The starting design is a helical minibinder of 80 residues directed at bL21, a protein of the large subunit of the bacterial ribosome. Every structure and effect described here is predicted by computation, and no binding has been measured.

Target sequence: MYAVLKTGGKQYKVAEGDVIQVEKVEGNVGDTVTLDQVLLVGADEDIQVGSPLVSGSAVTAEIVEQFKDKKILVFKKRRRKNYRRKNGHRQMVTRLKITGISK

Starting design: NPLFREAFQLLIDLLAMMTPRFERRIQRAQRKLVRLLRMLRANGGRMSPRIRREMEAFAAEQKVIKAEMEQAAREEAAHQ

The predicted pose of the binder on its target:
């Protein structure tokens, strides 16, 4: 059984036991979350295609890790005084383990 | 039914590869497959000649979209 889910503006093809990295989802490590934006669900002979979402379907996942991604922008020689540059911004990331796919 | 299975697998690939550039085309593909599924179920799961022709056309169309997305990805990589 597999599904295509949408979270954080991206799509992921997942099966039970898969680990994916998504944009931050609120919760603590060990918590179970429900992802209800499901575009497609496939099981052997039972297939559901969304228009665009599959009604009544959900993917359950366990939060494995919560962390920040860091990006550093470094000026090298000959810095300009009147030039402002933003440092790289951190992106909050959640690592999820897929524990179940409903319907 | 191998023809339906091929068409379904193609849609899965498109959804997983989807970028904003291709979103409208892929959503249209979703709606087309939903319609084809309804036709198939209304025909008792049997692949009539009409349903077969429409499924073949759908699969061909999806292959074109997939090739375009793969080409766009190669062009993006070559610019880097």
């Amino acid at each position: 059984m597999y599904a295509v889910l949408k979270t954080g503006g991206k799509q992921y093809k997942v099966a039970e036991g898969d680990v994916i990295q998504v944009e931050k989802v609120e919760g603590n490590v060990g918590d179970t979350v429900t992802l209800d934006q499901v575009l497609l669900v496939g099981a052997d002979e039972d297939i559901q295609v969304g228009s665009p979402l599959v009604s009544g379907s959900a993917v359950t996942a366990e939060i494995v890790e919560q962390f920040k991604d860091k990006k550093i922008l470094v000026f090298k020689k000959r810095r300009r005084k009147n030039y402002r540059r933003k440092n790289g911004h951190r992106q909050m990331v959640t690592r999820l383990k897929i524990t179940g796919i409903s319907k | 039914n191998p023809l339906f299975r091929e068409a379904f697998q193609l849609l899965i690939d498109l959804l997983a590869m989807m970028t904003p550039r291709f979103e409208r085309r892929i959503q249209r593909a979703q709606r087309k497959l939903v319609r084809l599924l309804r036709m198939l179920r209304a025909n008792g799961g049997r692949m009539s000649p009409r349903i077969r022709r429409e499924m073949e056309a759908f699969a061909a169309e999806q292959k074109v979209i997939k090739a375009e997305m793969e080409q766009a990805a190669r062009e993006e990589a070559a610019h880097q």

The binder lays its first two helices against the target's strands and adjoining loops. Helix 1 covers a largely nonpolar patch that includes target Tyr2, Leu39, Leu40 and Ile47. Helix 2 rests on target Val49, forms a salt bridge from its Glu23 to target Lys6, and hydrogen bonds to the target backbone. Each variant is compared with the parent sequence, meaning the best design up to that point.

## Variant 1: L15D

Binder Leu15, in helix 1, lies against target Leu39 and Leu40. Replacing it with aspartate has a strongly negative predicted effect. No reliable pose emerges, probably because burying a carboxylate against leucines strips it of water without offering a polar partner.

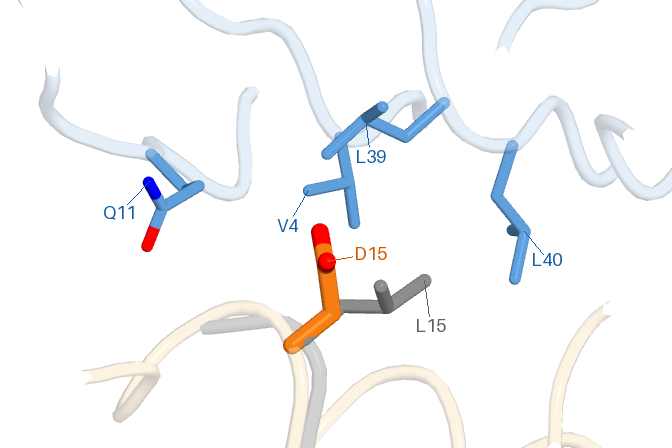
L15D laid onto the parent's pose near target Leu39 and Leu40, with the old side chain gray, the new one orange and target residues blue. Here and below, any dashes link polar atoms that lie close in one sampled model; the text goes by what most predictions agree on, which may be fewer bonds.

## Variant 2: Q30N

In helix 2, binder Gln30 hydrogen bonds to the backbone of target Leu39, Gly50 and Pro52. With asparagine there, the predicted effect is large and negative. The binder's placement becomes uncertain, suggesting that the same amide on a shorter side chain cannot reach those partners.

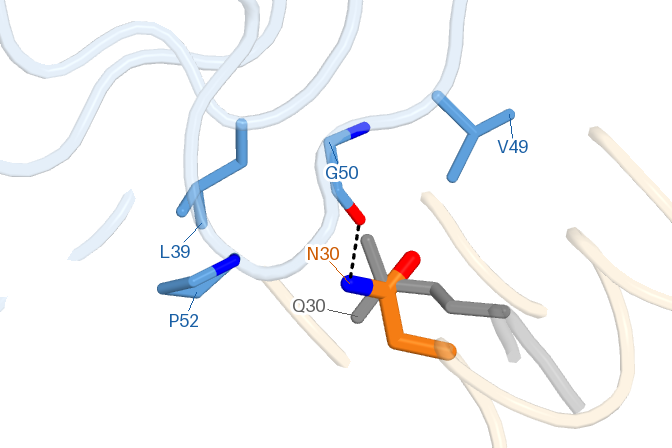
Q30N with target Leu39, Val49, Gly50 and Pro52.

## Variant 3: Q30Y

Tyrosine now replaces the same glutamine and its backbone-binding amide. The prediction is sharply negative, with no dependable pose. A rigid ring probably cannot reproduce the amide's arrangement of hydrogen bond donor and acceptor.

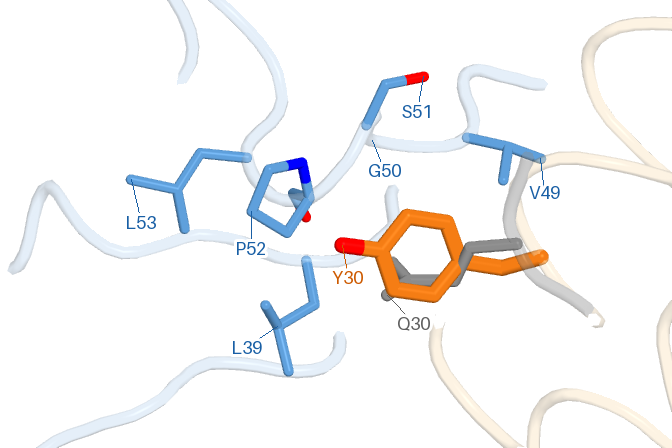
Q30Y laid onto the parent's pose, beside target Leu39 and Val49 through Leu53.

## Variant 4: I12M

Binder Ile12, which reaches from helix 1 to target Tyr2, Lys13 and Leu40, becomes methionine. The predicted effect is strongly negative, and the complex is poorly defined. Both residues are nonpolar, so the site may depend on the compact, branched shape of isoleucine.

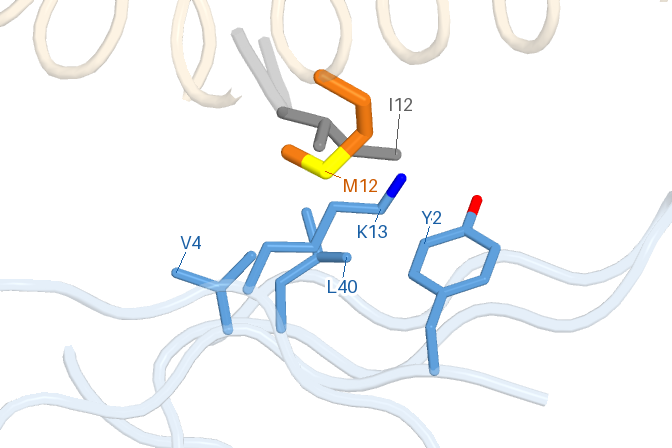
I12M among target Tyr2, Val4, Lys13 and Leu40.

## Variant 5: Q9D/L15M/M18L

Binder Gln9 grazes target Lys13, Leu15 meets target Leu39 and Leu40, and Met18, in the loop after helix 1, touches target Gln11. Changing all three has a large negative predicted effect and leaves no trustworthy pose. The added charge or either reshaped nonpolar side chain could be responsible.

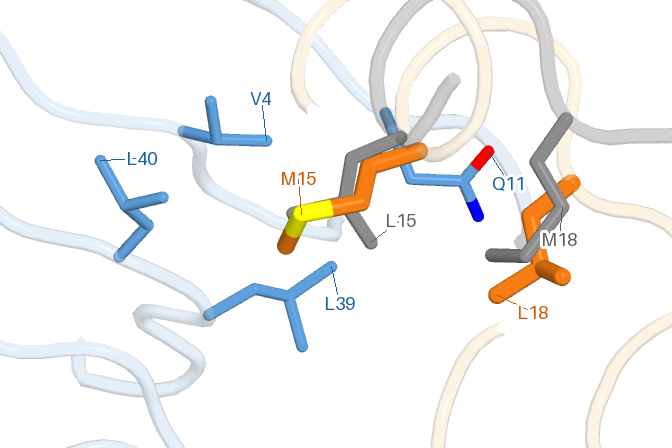
L15M and M18L with target Val4, Gln11, Leu39 and Leu40.

## Variant 6: A16D

Aspartate replaces binder Ala16, a helix 1 residue that only brushes target Gln11. The predicted effect is heavily negative. The binder cannot be placed reliably, perhaps because this position is too enclosed by the target to keep a carboxylate hydrated.

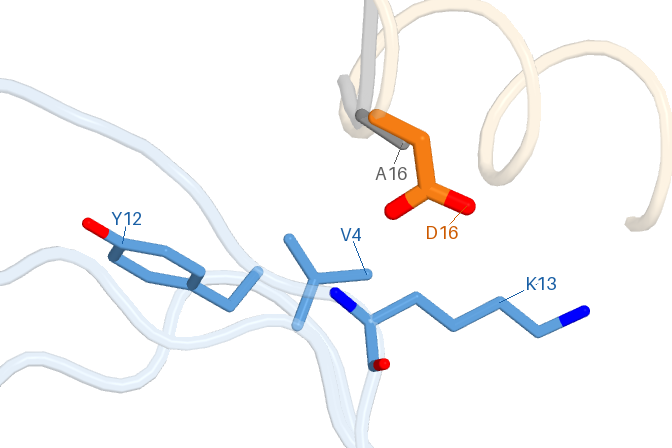
A16D laid onto the parent's pose, near target Val4, Tyr12 and Lys13.

## Variant 7: R41K

Binder Arg41, in helix 2, hydrogen bonds to the backbone of target Ile47. A change to lysine is predicted to be about neutral and is not kept. Lys41 makes no lasting contact, while binder Leu11 and Gln30 both pick up target Val49. The arginine's bond appears either dispensable or offset by that packing.

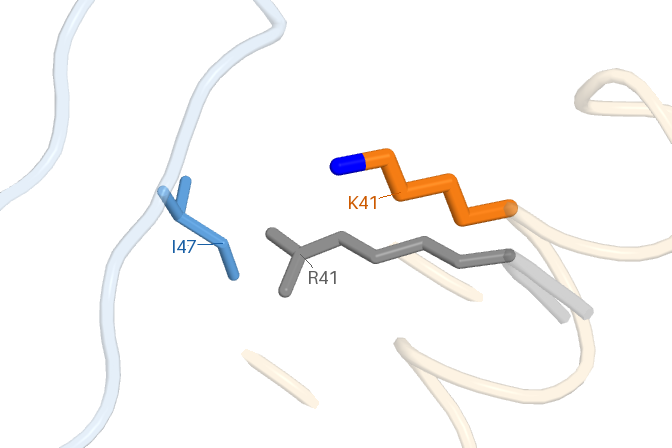
R41K beside target Ile47.

## Variant 8: L11G

Glycine takes the place of binder Leu11, which leans on target Leu40. A strongly negative predicted effect follows, with no well-defined pose. Glycine removes nonpolar surface and tends to destabilize helices, and either could account for the result.

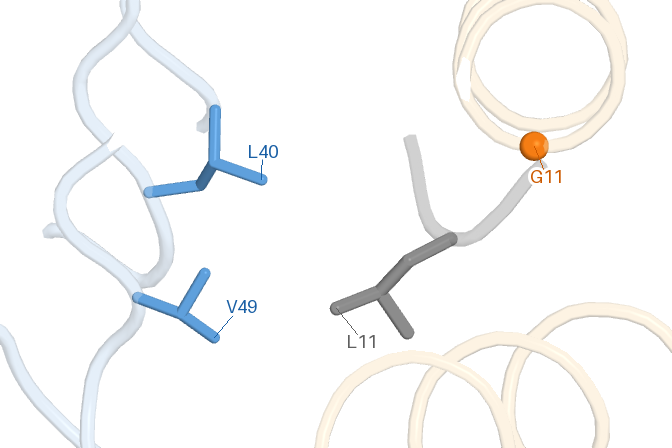
L11G with target Leu40 and Val49.

## Variant 9: L15R

Binder Leu15, the partner of target Leu39 and Leu40, becomes arginine. The predicted effect is negative by a wide margin, and the binding arrangement is unresolved. Taken with L15D, this suggests that the nonpolar patch accepts neither sign of charge.

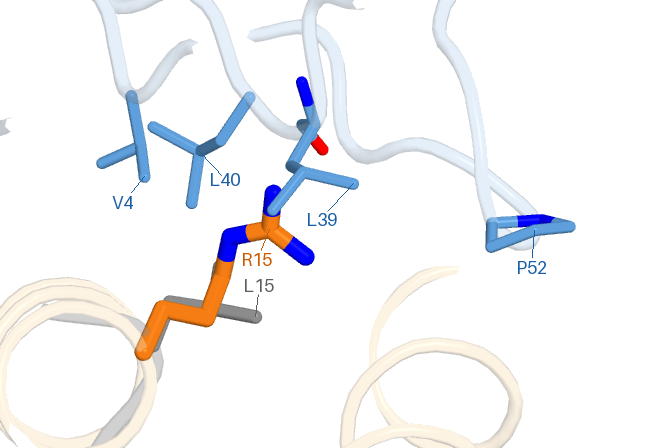
L15R laid onto the parent's pose, with target Val4, Leu39, Leu40 and Pro52.

## Variant 10: I12L/L15I/M18L

These changes affect binder Ile12 (on target Tyr2, Lys13 and Leu40), Leu15 (on target Leu39 and Leu40) and Met18 (on target Gln11). Together they are strongly negative in the prediction, yielding no credible pose. All three residues stay nonpolar and similar in size, which points to shape, although no single change can be blamed.

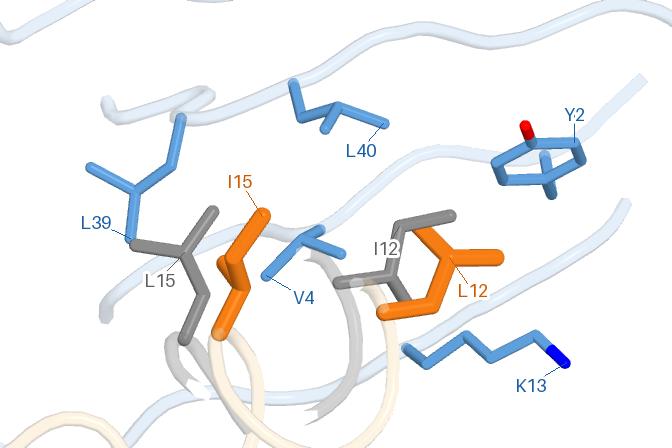
I12L and L15I with target Tyr2, Val4, Lys13, Leu39 and Leu40.

## Variant 11: F4L

Near the start of helix 1, binder Phe4 rests on target Ile47. Leucine here has a large positive predicted effect, and the variant becomes the parent sequence. Leu4 holds no persistent target contact. Binder Leu11 and Gln30 gain target Val49, while binder Phe8 loses target Tyr2, Leu40 and Val49. The smaller side chain may let the helices settle differently, but the contacts alone do not explain the gain.

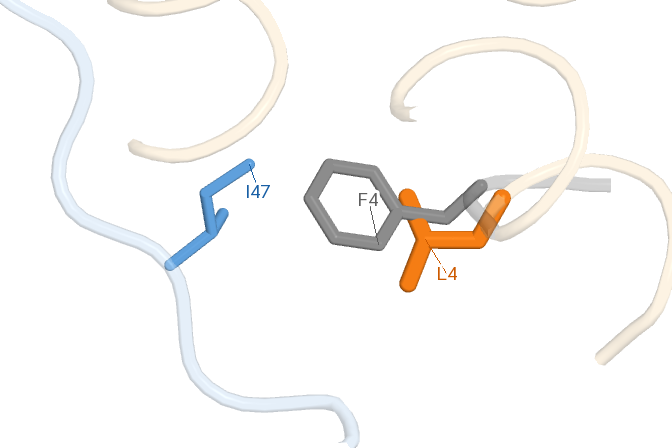
F4L beside target Ile47.

## Variant 12: A16L

Binder Ala16, in marginal contact with target Gln11, becomes leucine. The predicted effect is strongly positive, and A16L joins F4L in the parent sequence. Leu16 spreads across target Gln11, Tyr12 and Lys13. Elsewhere, binder Gln30 gains packing against target Pro52, and binder Ile12 releases target Lys13. Leucine likely fills space that alanine leaves open along this strand, without the cost of burying aspartate's charge.

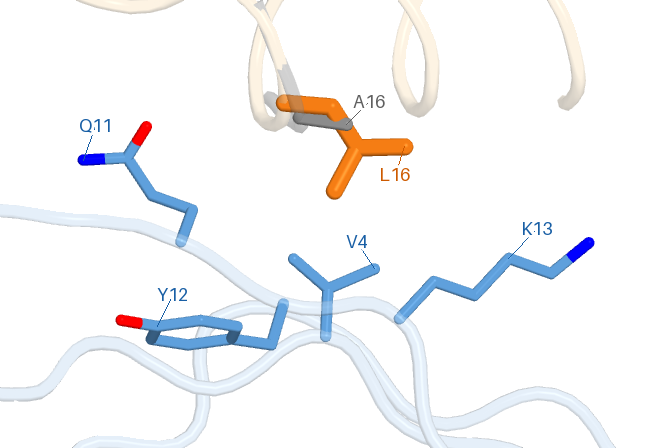
A16L with target Val4, Gln11, Tyr12 and Lys13.

## Variant 13: Q30W

In the parent sequence, binder Gln30 bonds to the backbone of target Leu39, Gly50 and Pro52 and also lies against Val49 and Pro52. Tryptophan produces a large negative predicted effect. Its ring touches all of these target residues but keeps only the hydrogen bond to Gly50. Binder Gln27 loses target Pro52, and binder Leu33 loses target Val49. Added bulk seems a poor substitute for glutamine's backbone bonds.

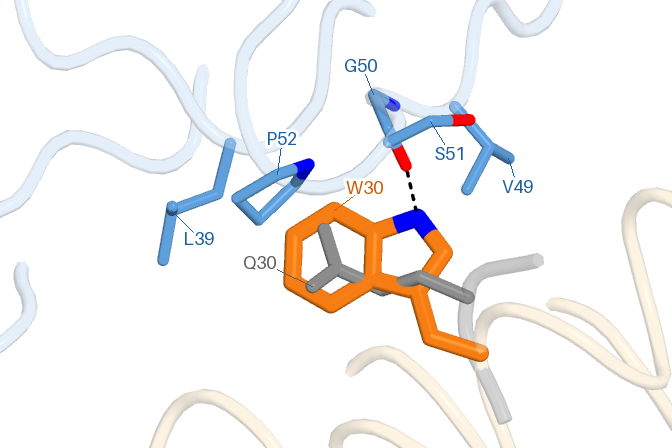
Q30W with target Leu39 and Val49 through Pro52.

## Variant 14: I12F

Phenylalanine replaces binder Ile12, which now sits on target Tyr2 and Leu40. The predicted effect is steeply negative. The ring meets target Val4 and Lys13 instead, the backbones of binder Leu15 and Met18 gain hydrogen bonds to target Gln11, and binder Leu33 leaves target Val49. As with methionine, a longer side chain apparently fits the isoleucine site poorly.

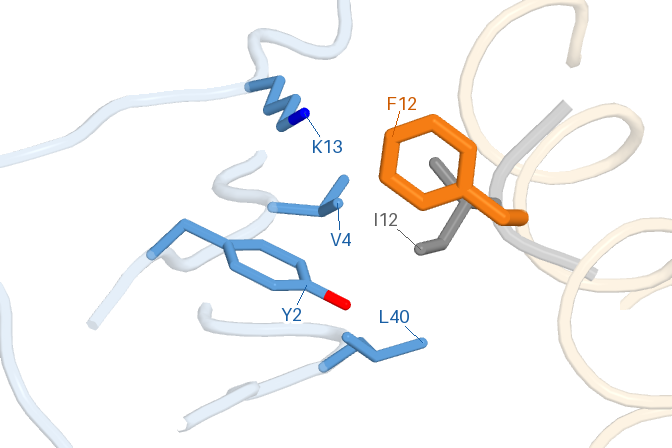
I12F among target Tyr2, Val4, Lys13 and Leu40.

## Variant 15: N1Q/F8I/V34K

Binder Asn1 has no stable target contact, Phe8 touches target Ile47, and Val34, in helix 2, touches target Val49. The combined predicted effect is positive, and all three changes enter the parent sequence.

Gln1 forms a backbone hydrogen bond to target Glu45, and Ile8 contacts target Glu45 and Ile47. Lys34 retains target Val49 and hydrogen bonds to target Ser51, as suits a hydrocarbon chain with a polar tip. Binder Leu4 and Arg5 also reach target Glu45, and binder Ile12 gains target Val4. Closer engagement of the target's loops may explain the benefit, but the changes are not tested separately.

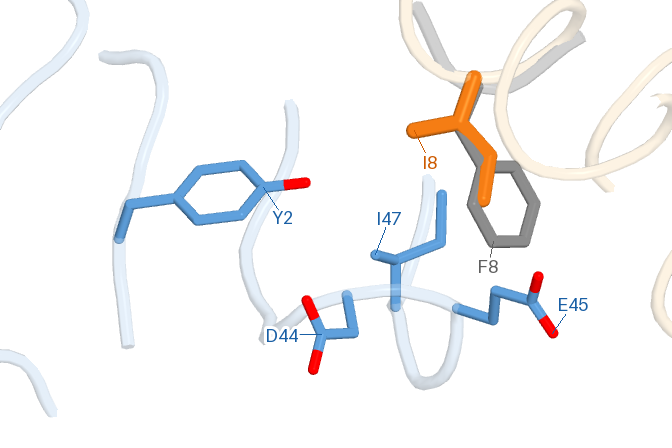
F8I with target Tyr2, Asp44, Glu45 and Ile47.

## Variant 16: Q1V

Binder Gln1, whose backbone bonds to target Glu45, becomes valine. The predicted effect is essentially neutral, so the parent sequence stands. Val1 makes the same bond, which presumably depends little on the side chain.

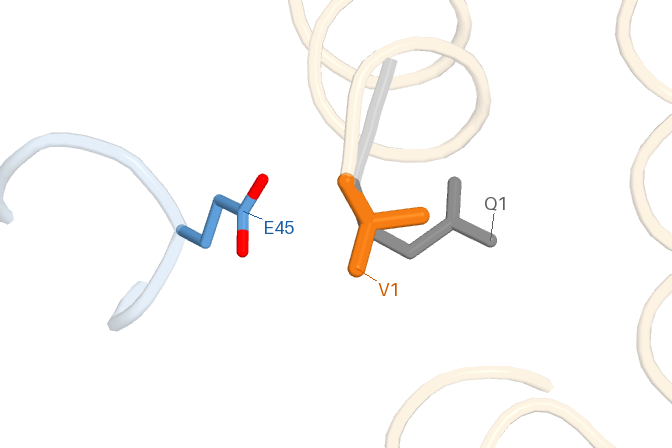
Q1V beside target Glu45.

## Variant 17: Q1N/I26V/A60E

Binder Gln1 bonds through its backbone to target Glu45, whereas Ile26 in helix 2 and Ala60 in helix 3 make no consistent target contact. Changing them together has a negligible predicted effect, and the parent sequence is retained. Asn1 preserves the backbone bond, and Val26 and Glu60 remain off the interface, which probably explains the tolerance.

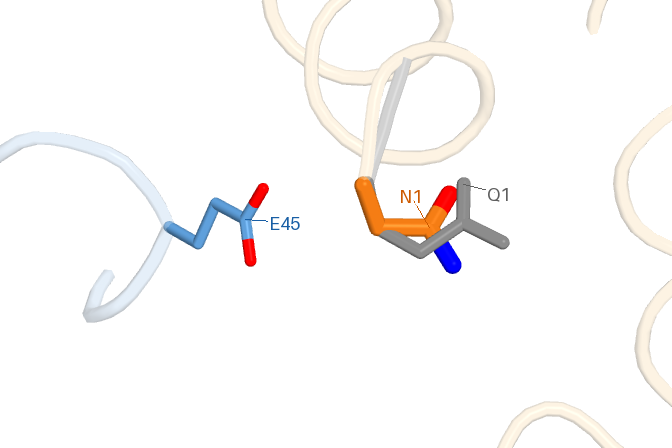
Q1N beside target Glu45.

## The best design and what the predictions favor

The best design is variant 15, which carries N1Q/F4L/F8I/A16L/V34K relative to the start. It ranks far above the starting design, and its interface is predicted with confidence.

Final sequence: QPLLREAIQLLIDLLLMMTPRFERRIQRAQRKLKRLLRMLRANGGRMSPRIRREMEAFAAEQKVIKAEMEQAAREEAAHQ

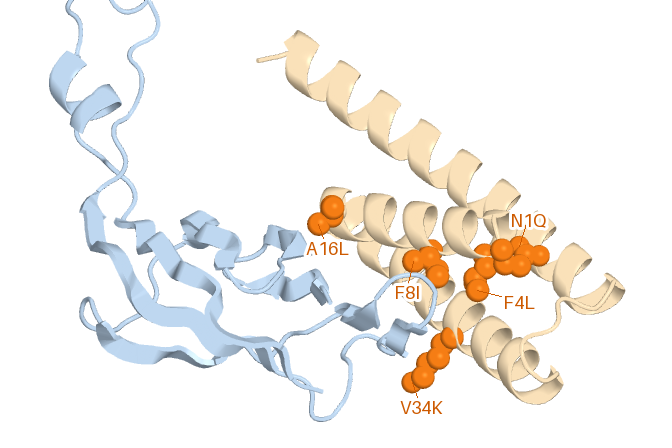
The whole final complex, with the target pale blue, the binder pale orange and side chains that differ from the start as orange spheres.

On helix 1, the predictions favor closely fitted aliphatic side chains: Leu11 on target Val49, Ile12 on target Tyr2, Val4 and Leu40, Leu15 on target Val4, Leu39 and Leu40, and Leu16 along target Gln11 to Lys13. Leucine is preferred to phenylalanine at binder position 4. On helix 2, they favor Gln30, whose amide appears to have the reach and geometry to bond with the target backbone. Binder Ile8 and Lys34, facing the target's loops, are supported only as part of a combined change.

The predictions disfavor charge at binder position 15, aspartate at 16, glycine at 11, methionine or phenylalanine at 12, and a shorter amide or an aromatic ring at 30. Even conservative swaps at 12, 15 and 18 fare badly when made together. There is more latitude at binder positions 1, 26, 41 and 60, where the changes tried on their own or in variant 17 make little predicted difference.